The target is gamma-butyrobetaine dioxygenase: MTGPDLPTSADRARPLVITKSDPSRLSIEWADGHRSEFSARRLRDLCPCARCVDELTGRPIHDPTSTAADIETARVALVGHYALSIGFTDGHSTGIYPFVMLRERGSVAGSEGAAPSA

The starting minibinder: QNNYYDEKEVDEFAIEFVDKKFPDVGKEKRKIYYDEAKDLIYYNLDPEDFLKILKNPDMKKQFFRFLKKEIIKILN

A model of the two together, with the target as the first chain:
Amino acid sequence: MTGPDLPTSADRARPLVITKSDPSRLSIEWADGHRSEFSARRLRDLCPCARCVDELTGRPIHDPTSTAADIETARVALVGHYALSIGFTDGHSTGIYPFVMLRERGSVAGSEGAAPSA
Amino acid sequence: QNNYYDEKEVDEFAIEFVDKKFPDVGKEKRKIYYDEAKDLIYYNLDPEDFLKILKNPDMKKQFFRFLKKEIIKILN
Repeated sequence: MTGPDLPTSADRARPLVITKSDPSRLSIEWADGHRSEFSARRLRDLCPCARCVDELTGRPIHDPTSTAADIETARVALVGHYALSIGFTDGHSTGIYPFVMLRERGSVAGSEGAAPSA
Repeated sequence: QNNYYDEKEVDEFAIEFVDKKFPDVGKEKRKIYYDEAKDLIYYNLDPEDFLKILKNPDMKKQFFRFLKKEIIKILN
């Protein structure tokens, strides 16, 4: 029951490798060969839980200016085959990030780390 | 031990999902959405993860949102 030999549309959001080599960054290699990278700050600001996103409107409740500059992920865990559960060093741990969301919202490899602030 | 699904719990979860996320659809579409929701549960979750979601209201809300978005994509 191995995956298909050729990429499919489902493969766009099927993770093959999830890497957390640095507590402030997360990388995902997808089955279609693309890669996404996320800073811990971006993941915190994207948190889709009901405390961070208005369930009725879909609009952000969480204020990104309140996110600590040195925030890190404290825990990353799979939820079945559909999502990551991510906890942060600010104590917030209720976000569940579907892989389809992570693929849609993910930065091109290196782009977030190449921000012009340097 | 939670190595397999309780089919009654899956059925009840899918009914609740359709009631909450598609409250205004007719009987024929309700069955379609119900069947799709069950397929997505079995495809996306292991039994252990389903039980975690079932027991945690916040995880359930987030999974319902995922299910609705996926069903809309499938049926468009």

All structures and effects described here are a model's predictions and have not been checked by experiment.

## Design 1

Q: Binder Y5 and Y34 make no steady target contact. What comes of swapping Y to F at both positions?

A: The pair is predicted to be neutral, and the starting design remains the parent sequence. Neither phenylalanine engages the target, so the missing hydroxyls probably matter little.

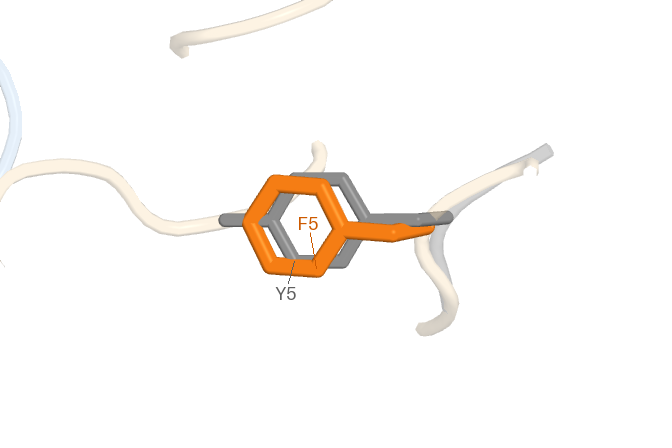
Y to F at position 5, with the old side chain gray and the new orange; target residues, blue in these close-ups, are too distant to appear. These views use one predicted model apiece and draw its polar contacts as dashes; some don't hold up in repeat predictions, and the text doesn't count them.

## Design 2

Q: Binder M59 rests on target I96, F63 lies against target Y82, and R65 hydrogen-bonds to the target's P48 backbone. What about M to K at position 59, F to Y at 63 and R to M at 65?

A: Predicted binding is weaker. K59 and Y63 keep the same partners, but M65, unable to donate a side-chain hydrogen bond, lets go. Binder D46 also loses its bond to target H81. Either loss may contribute.

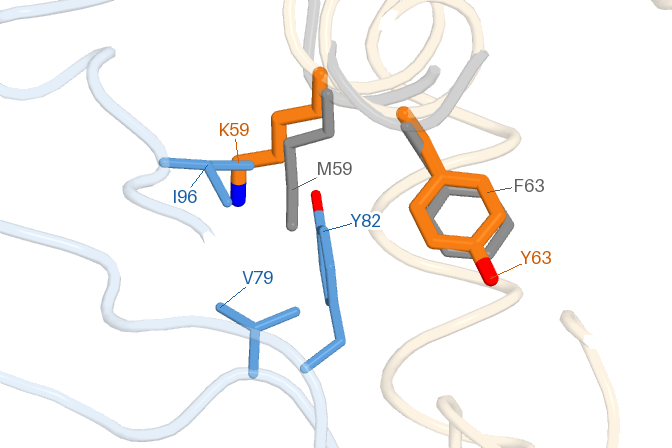
M to K at 59 and F to Y at 63, near target V79, Y82 and I96.

## Design 3

Q: Binder K21 forms a salt bridge with target E55, which K61 grazes. D49 contacts target V79 and G80, hydrogen-bonding to the latter's backbone. How do K to A at position 21, D to L at 49 and K to T at 61 fare?

A: They are computed to be highly unfavorable. T61 touches and hydrogen-bonds to E55, but A21 loses the bridge, L49 retains only V79, and binder D46 releases target H81. The polar losses probably outweigh the gain.

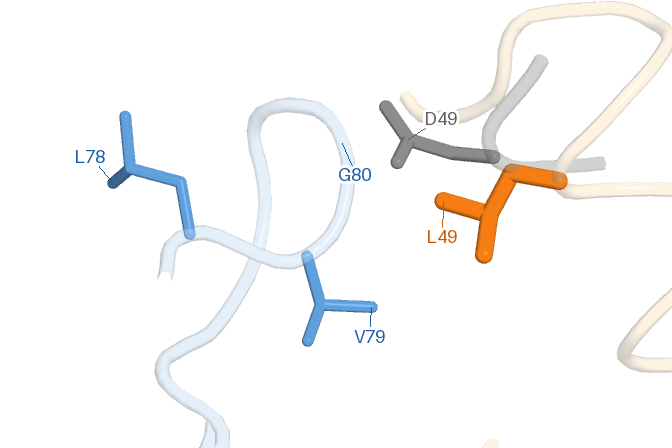
D to L at 49, beside target L78, V79 and G80.

## Design 4

Q: Binder E9 has no steady contact. N44 lies against target Y82 and pairs backbones with target H81, to which D46 also hydrogen-bonds. What follows E to K at position 9, N to A at 44 and D to N at 46?

A: The combination is predicted to be beneficial and becomes the parent sequence. A44 keeps the old contacts and adds a backbone bond to Y82, while N46 merely brushes target G80 and K9 stays clear. A smaller residue at 44 may let the backbones fit better, though its effect is not isolated.

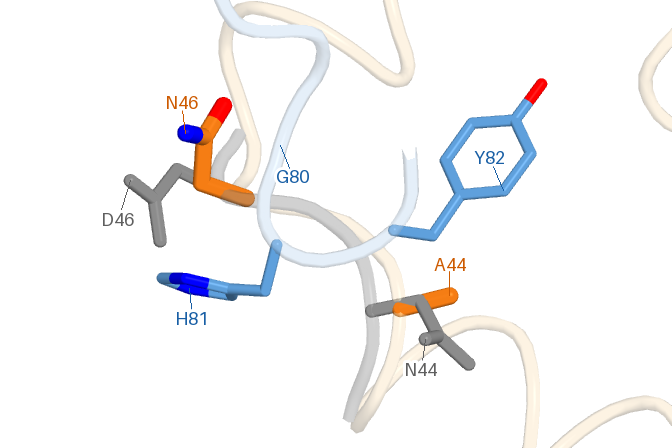
N to A at 44 and D to N at 46, by target G80, H81 and Y82.

## Design 5

Q: Binder D49 holds target V79 and G80. Q62 sits against target C49 and I96, hydrogen-bonding to the T94 and I96 backbone. What if D goes to L at position 49 and Q to H at 62?

A: Predicted binding is much weaker, and the model cannot place the binder reliably. Leucine lacks aspartate's hydrogen-bonding groups, and histidine may not reproduce glutamine's geometry.

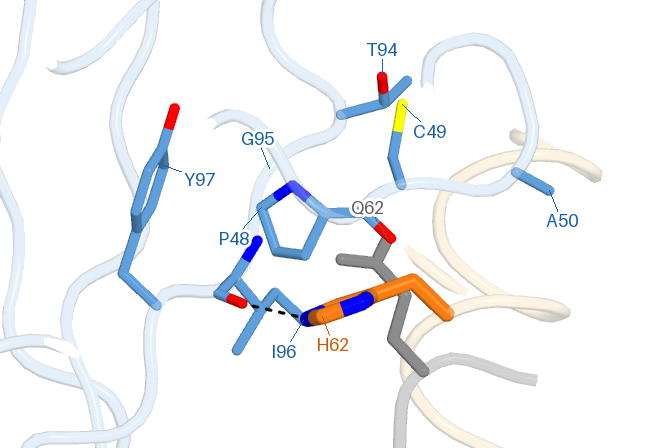
Q to H at 62, near target C49, T94 and I96.

## Design 6

Q: Binder K21 bridges to target E55, and E70 skims target V100. What do K to A at position 21 and E to D at 70 do?

A: They are predicted to be severely damaging. Neither new residue holds the target, although binder M59 gains target V79. The missing salt bridge is a plausible cause, as in design 3.

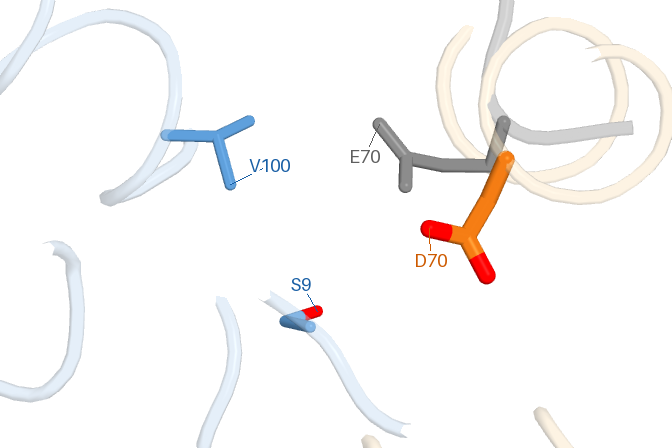
E to D at 70, with target S9 and V100.

## Design 7

Q: Binder Y43 and E70 graze target H81 and V100 respectively, while F66 nestles against target Y82, P98 and V100. How about Y to W at position 43, F to R at 66 and E to M at 70?

A: Predicted binding is sharply reduced, with no dependable binding position. Charged arginine probably suits F66's hydrophobic patch poorly.

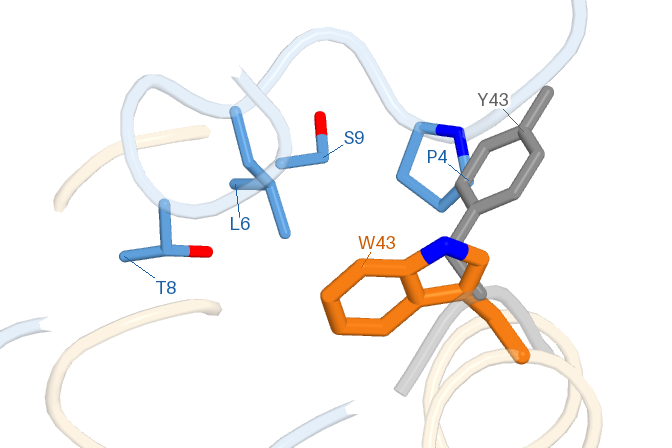
Y to W at 43, near target P4, L6, T8 and S9.

## Design 8

Q: Binder K61 now leans on target E55, and E70 lightly touches target V100. What happens with K to P at position 61 and E to K at 70?

A: This is predicted to be strongly deleterious. P61 touches target A50 and E55, and K70 has no steady partner. Binder I53 and D58 gain contacts, but A44 loses its backbone bond to target Y82 and D49 stops resting on target G80. Proline may distort the fourth helix and shift the interface.

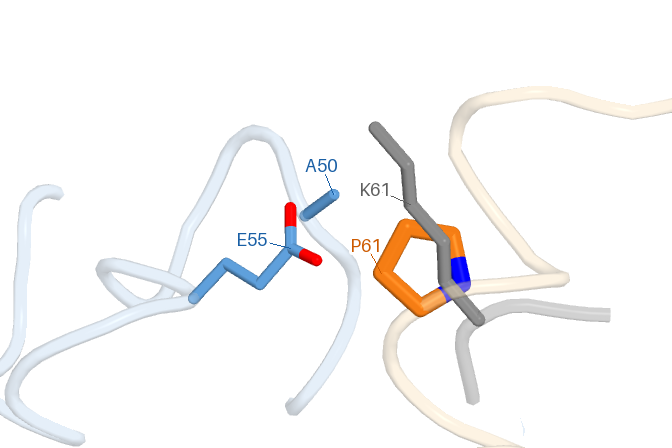
K to P at 61, beside target A50 and E55.

## Design 9

Q: Binder Y43 brushes target H81, D58 brushes target C49, A50 and T94, and F63 lies on target Y82. What results from Y to I at position 43, D to N at 58 and F to I at 63?

A: The set is computed to be very unfavorable. The binder docks differently, with I43 and I63 just reaching target L16 and V17 respectively, and N58 unengaged. Losing the aromatic contact with Y82 may unsettle the original fit.

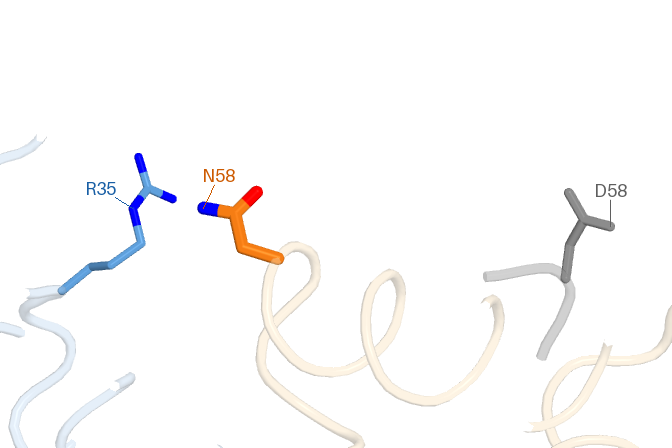
D to N at 58 near target R35, with the old binder overlaid on the new pose.

## Design 10

Q: Binder L45 contacts target Y82, D49 holds target V79 and G80, and D58 skims the target around A50. What of L to Y at position 45, D to L at 49 and D to E at 58?

A: Predicted binding is far weaker, and the docking is uncertain. Removing D49's hydrogen bond is again a suspect, though the other swaps may share responsibility.

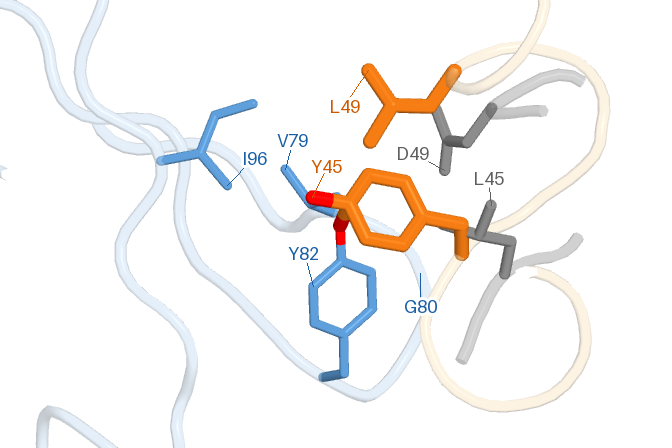
L to Y at 45 and D to L at 49, near target V79, G80, Y82 and I96.

## Design 11

Q: Binder A44 pairs backbones with target H81 and Y82, and K61 rests on target E55. What is the effect of A to G at position 44 and K to W at 61?

A: It is predicted to be highly damaging, and no trustworthy arrangement emerges. Glycine may loosen the backbone pairing, or tryptophan may be too bulky.

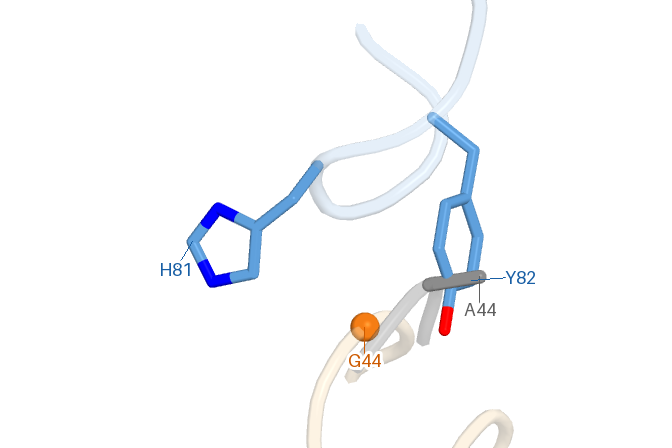
A to G at 44, beside target H81 and Y82.

## Design 12

Q: Binder D49 bonds to the target backbone at G80, Q62 does so at T94 and I96, and E70 grazes target V100. Where do D to W at position 49, Q to M at 62 and E to A at 70 lead?

A: Predicted binding is greatly reduced, and placement is unreliable. Neither tryptophan nor methionine seems able to recreate those hydrogen bonds.

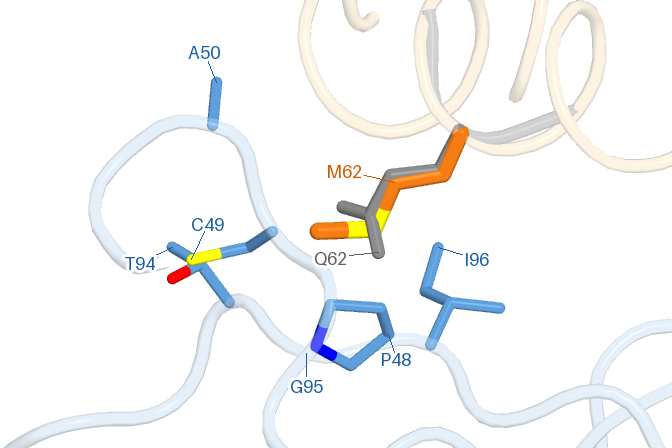
Q to M at 62, overlaid on the earlier pose near target C49, T94 and I96.

## Design 13

Q: Binder L45 touches target Y82, and R65 bonds to the target's P48 backbone. How do L to Y at position 45 and R to M at 65 compare?

A: They are predicted to be markedly deleterious. Y45 spreads over target V79, G80 and Y82, and binder K73 bridges to target E104. However, M65 only grazes target P48 and E55, and the binder loses its A44 bond to Y82 and D49's hold on V79 and the G80 backbone. Tyrosine may crowd out its neighbors.

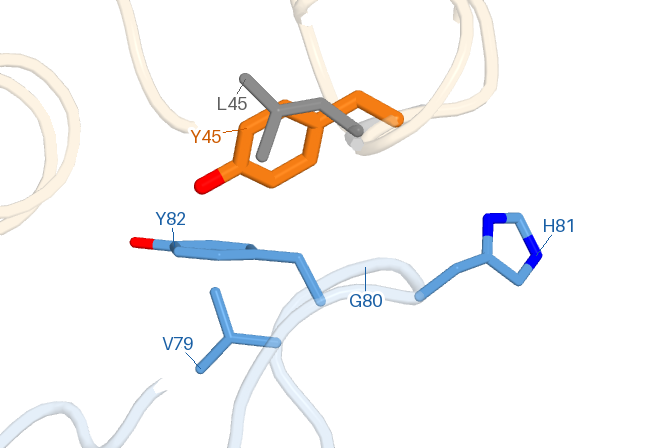
L to Y at 45, by target V79, G80, H81 and Y82.

## Design 14

Q: Binder N46 skims target G80, R65 bonds to target P48, and F66 covers target Y82, P98 and V100. What about N to S at position 46, R to A at 65 and F to A at 66?

A: Predicted binding is much weaker, with the complex left uncertain. The alanines likely remove both a polar and a hydrophobic anchor.

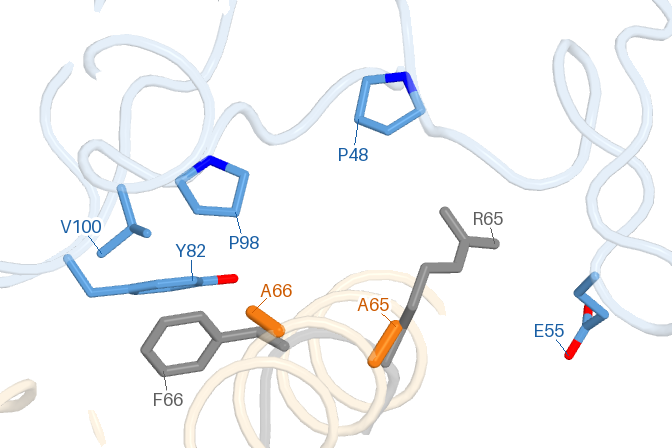
R to A at 65 and F to A at 66, near target P48, Y82, P98 and V100.

## Design 15

Q: Binder N2 has no steady contact, and K61 leans on target E55. What do N to P at position 2 and K to M at 61 bring?

A: Predicted binding is improved, making this the parent sequence. P2 stays clear, M61 lies against target A50 and E55, and binder D58 gains a hydrogen bond to the A50 backbone. Methionine may fit here without straining the helix, but the swaps cannot be credited separately.

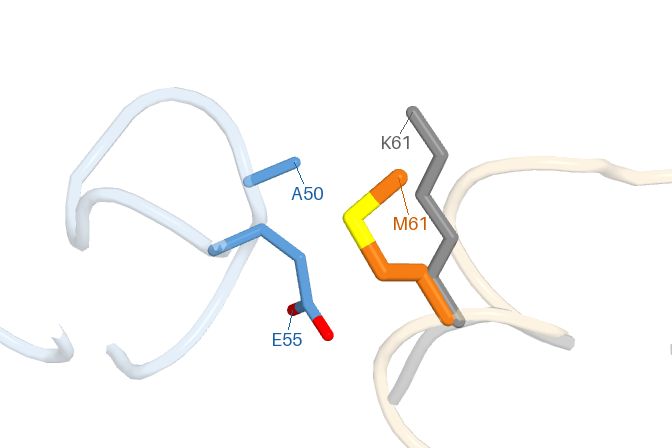
K to M at 61, beside target A50 and E55.

## Design 16

Q: Binder M59 contacts target I96, M61 target A50 and E55, and F66 target Y82, P98 and V100. What follows M to Y at position 59, M to A at 61 and F to A at 66?

A: The result is computed to be strongly unfavorable. Y59 adds target T94, but A61 only brushes E55 and A66 keeps just Y82. The alanines probably leave too much surface uncovered.

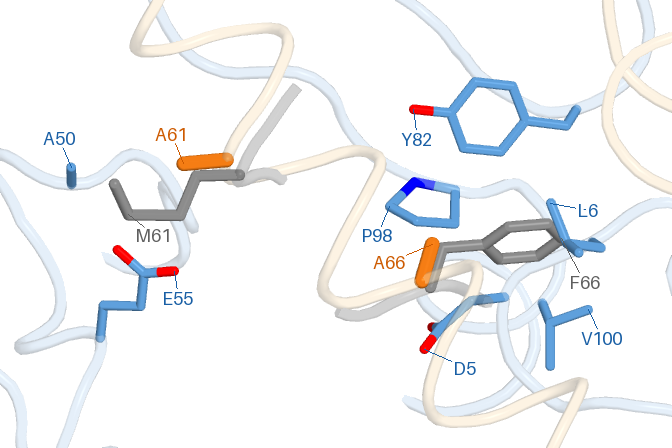
M to A at 61 and F to A at 66, near target A50, E55, Y82, P98 and V100.

## Design 17

Q: Binder Y43 grazes target H81, D58 bonds to target A50, and R65 bonds to target P48 and now also bridges to target E55. What if Y goes to I at position 43, D to R at 58 and R to V at 65?

A: These swaps are predicted to be very damaging, and the model settles on no convincing fit. Valine cannot supply arginine's polar links, and reversing the charge at 58 may add to the cost.

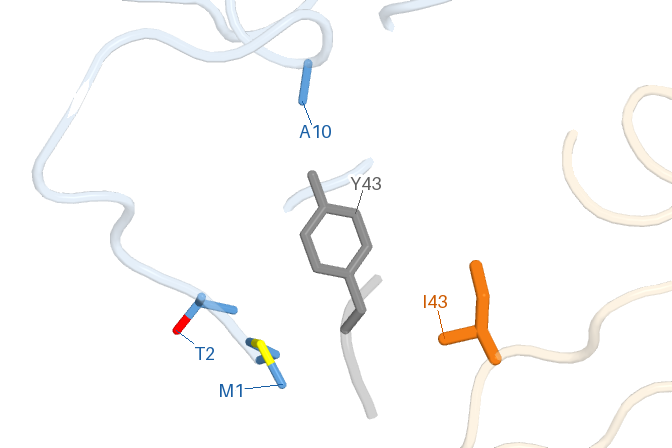
Y to I at 43, overlaid on the earlier pose near target M1, T2 and A10.

## Design 18

Q: Binder F13 and D39 lack steady target contacts. How do F to L at position 13 and D to I at 39 fare?

A: Predicted binding is essentially unchanged, and the parent sequence stays. Neither replacement engages the target, which likely explains the tolerance.

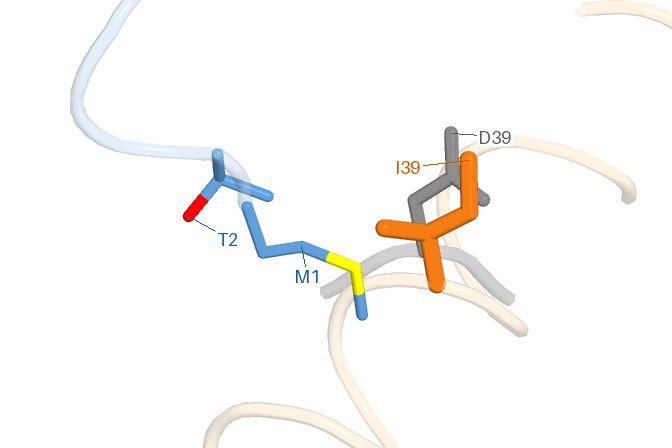
D to I at 39, with target M1 and T2.

## Design 19

Q: Binder A44 pairs with target H81 and Y82, D58 bonds to target A50, and F66 covers target Y82, P98 and V100. What comes of A to Y at position 44, D to W at 58 and F to L at 66?

A: Predicted binding is far weaker, with no reliable docking. Large rings at 44 and 58 may obstruct the close approach to the target backbone.

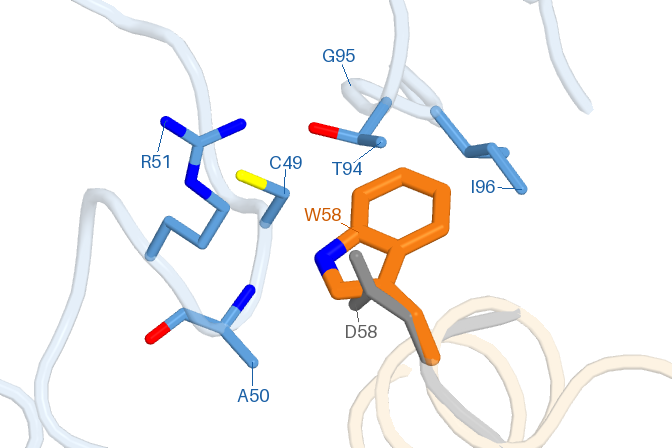
D to W at 58, overlaid on the earlier pose near target C49, A50, R51 and T94.

## What the predictions favor

Design 15 is the best overall, carrying K9, A44 and N46 from design 4 along with P2 and M61: QPNYYDEKKVDEFAIEFVDKKFPDVGKEKRKIYYDEAKDLIYYALNPEDFLKILKNPDMKMQFFRFLKKEIIKILN

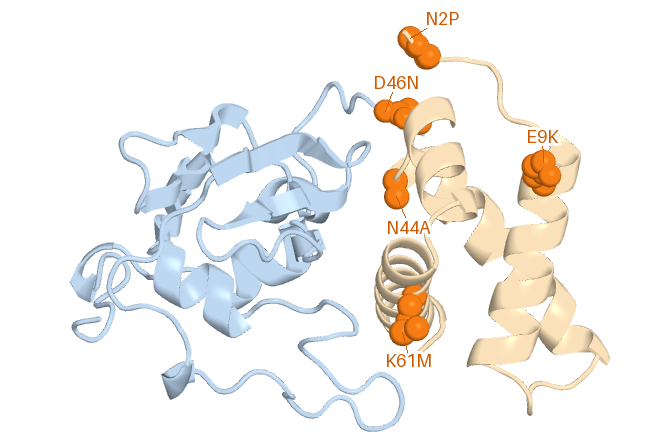
The final complex, with the target pale blue, the binder pale orange and side chains changed from the start as orange spheres.

The predictions favor hydrophobic cover combined with hydrogen bonds to the target's backbone. Binder L45, F63 and F66 gather around target Y82, with the F66 ring also reaching P98 and V100. Methionines suit position 59, over target I96, and position 61, over target A50 and E55. A small alanine at 44 accompanies backbone pairing with target H81 and Y82.

The favored polar residues are binder D49 for the target backbone at G80, D58 for A50, Q62 for T94 and I96, and R65 for P48. Binder K21 and R65 supply positive charge for target E55.

Since swaps always came in groups, individual roles remain inferences. The predictions argue against replacing these polar anchors with hydrophobic residues, shrinking or charging F66, putting proline at 61, or adding bulky rings at 44, 45, 49 or 58.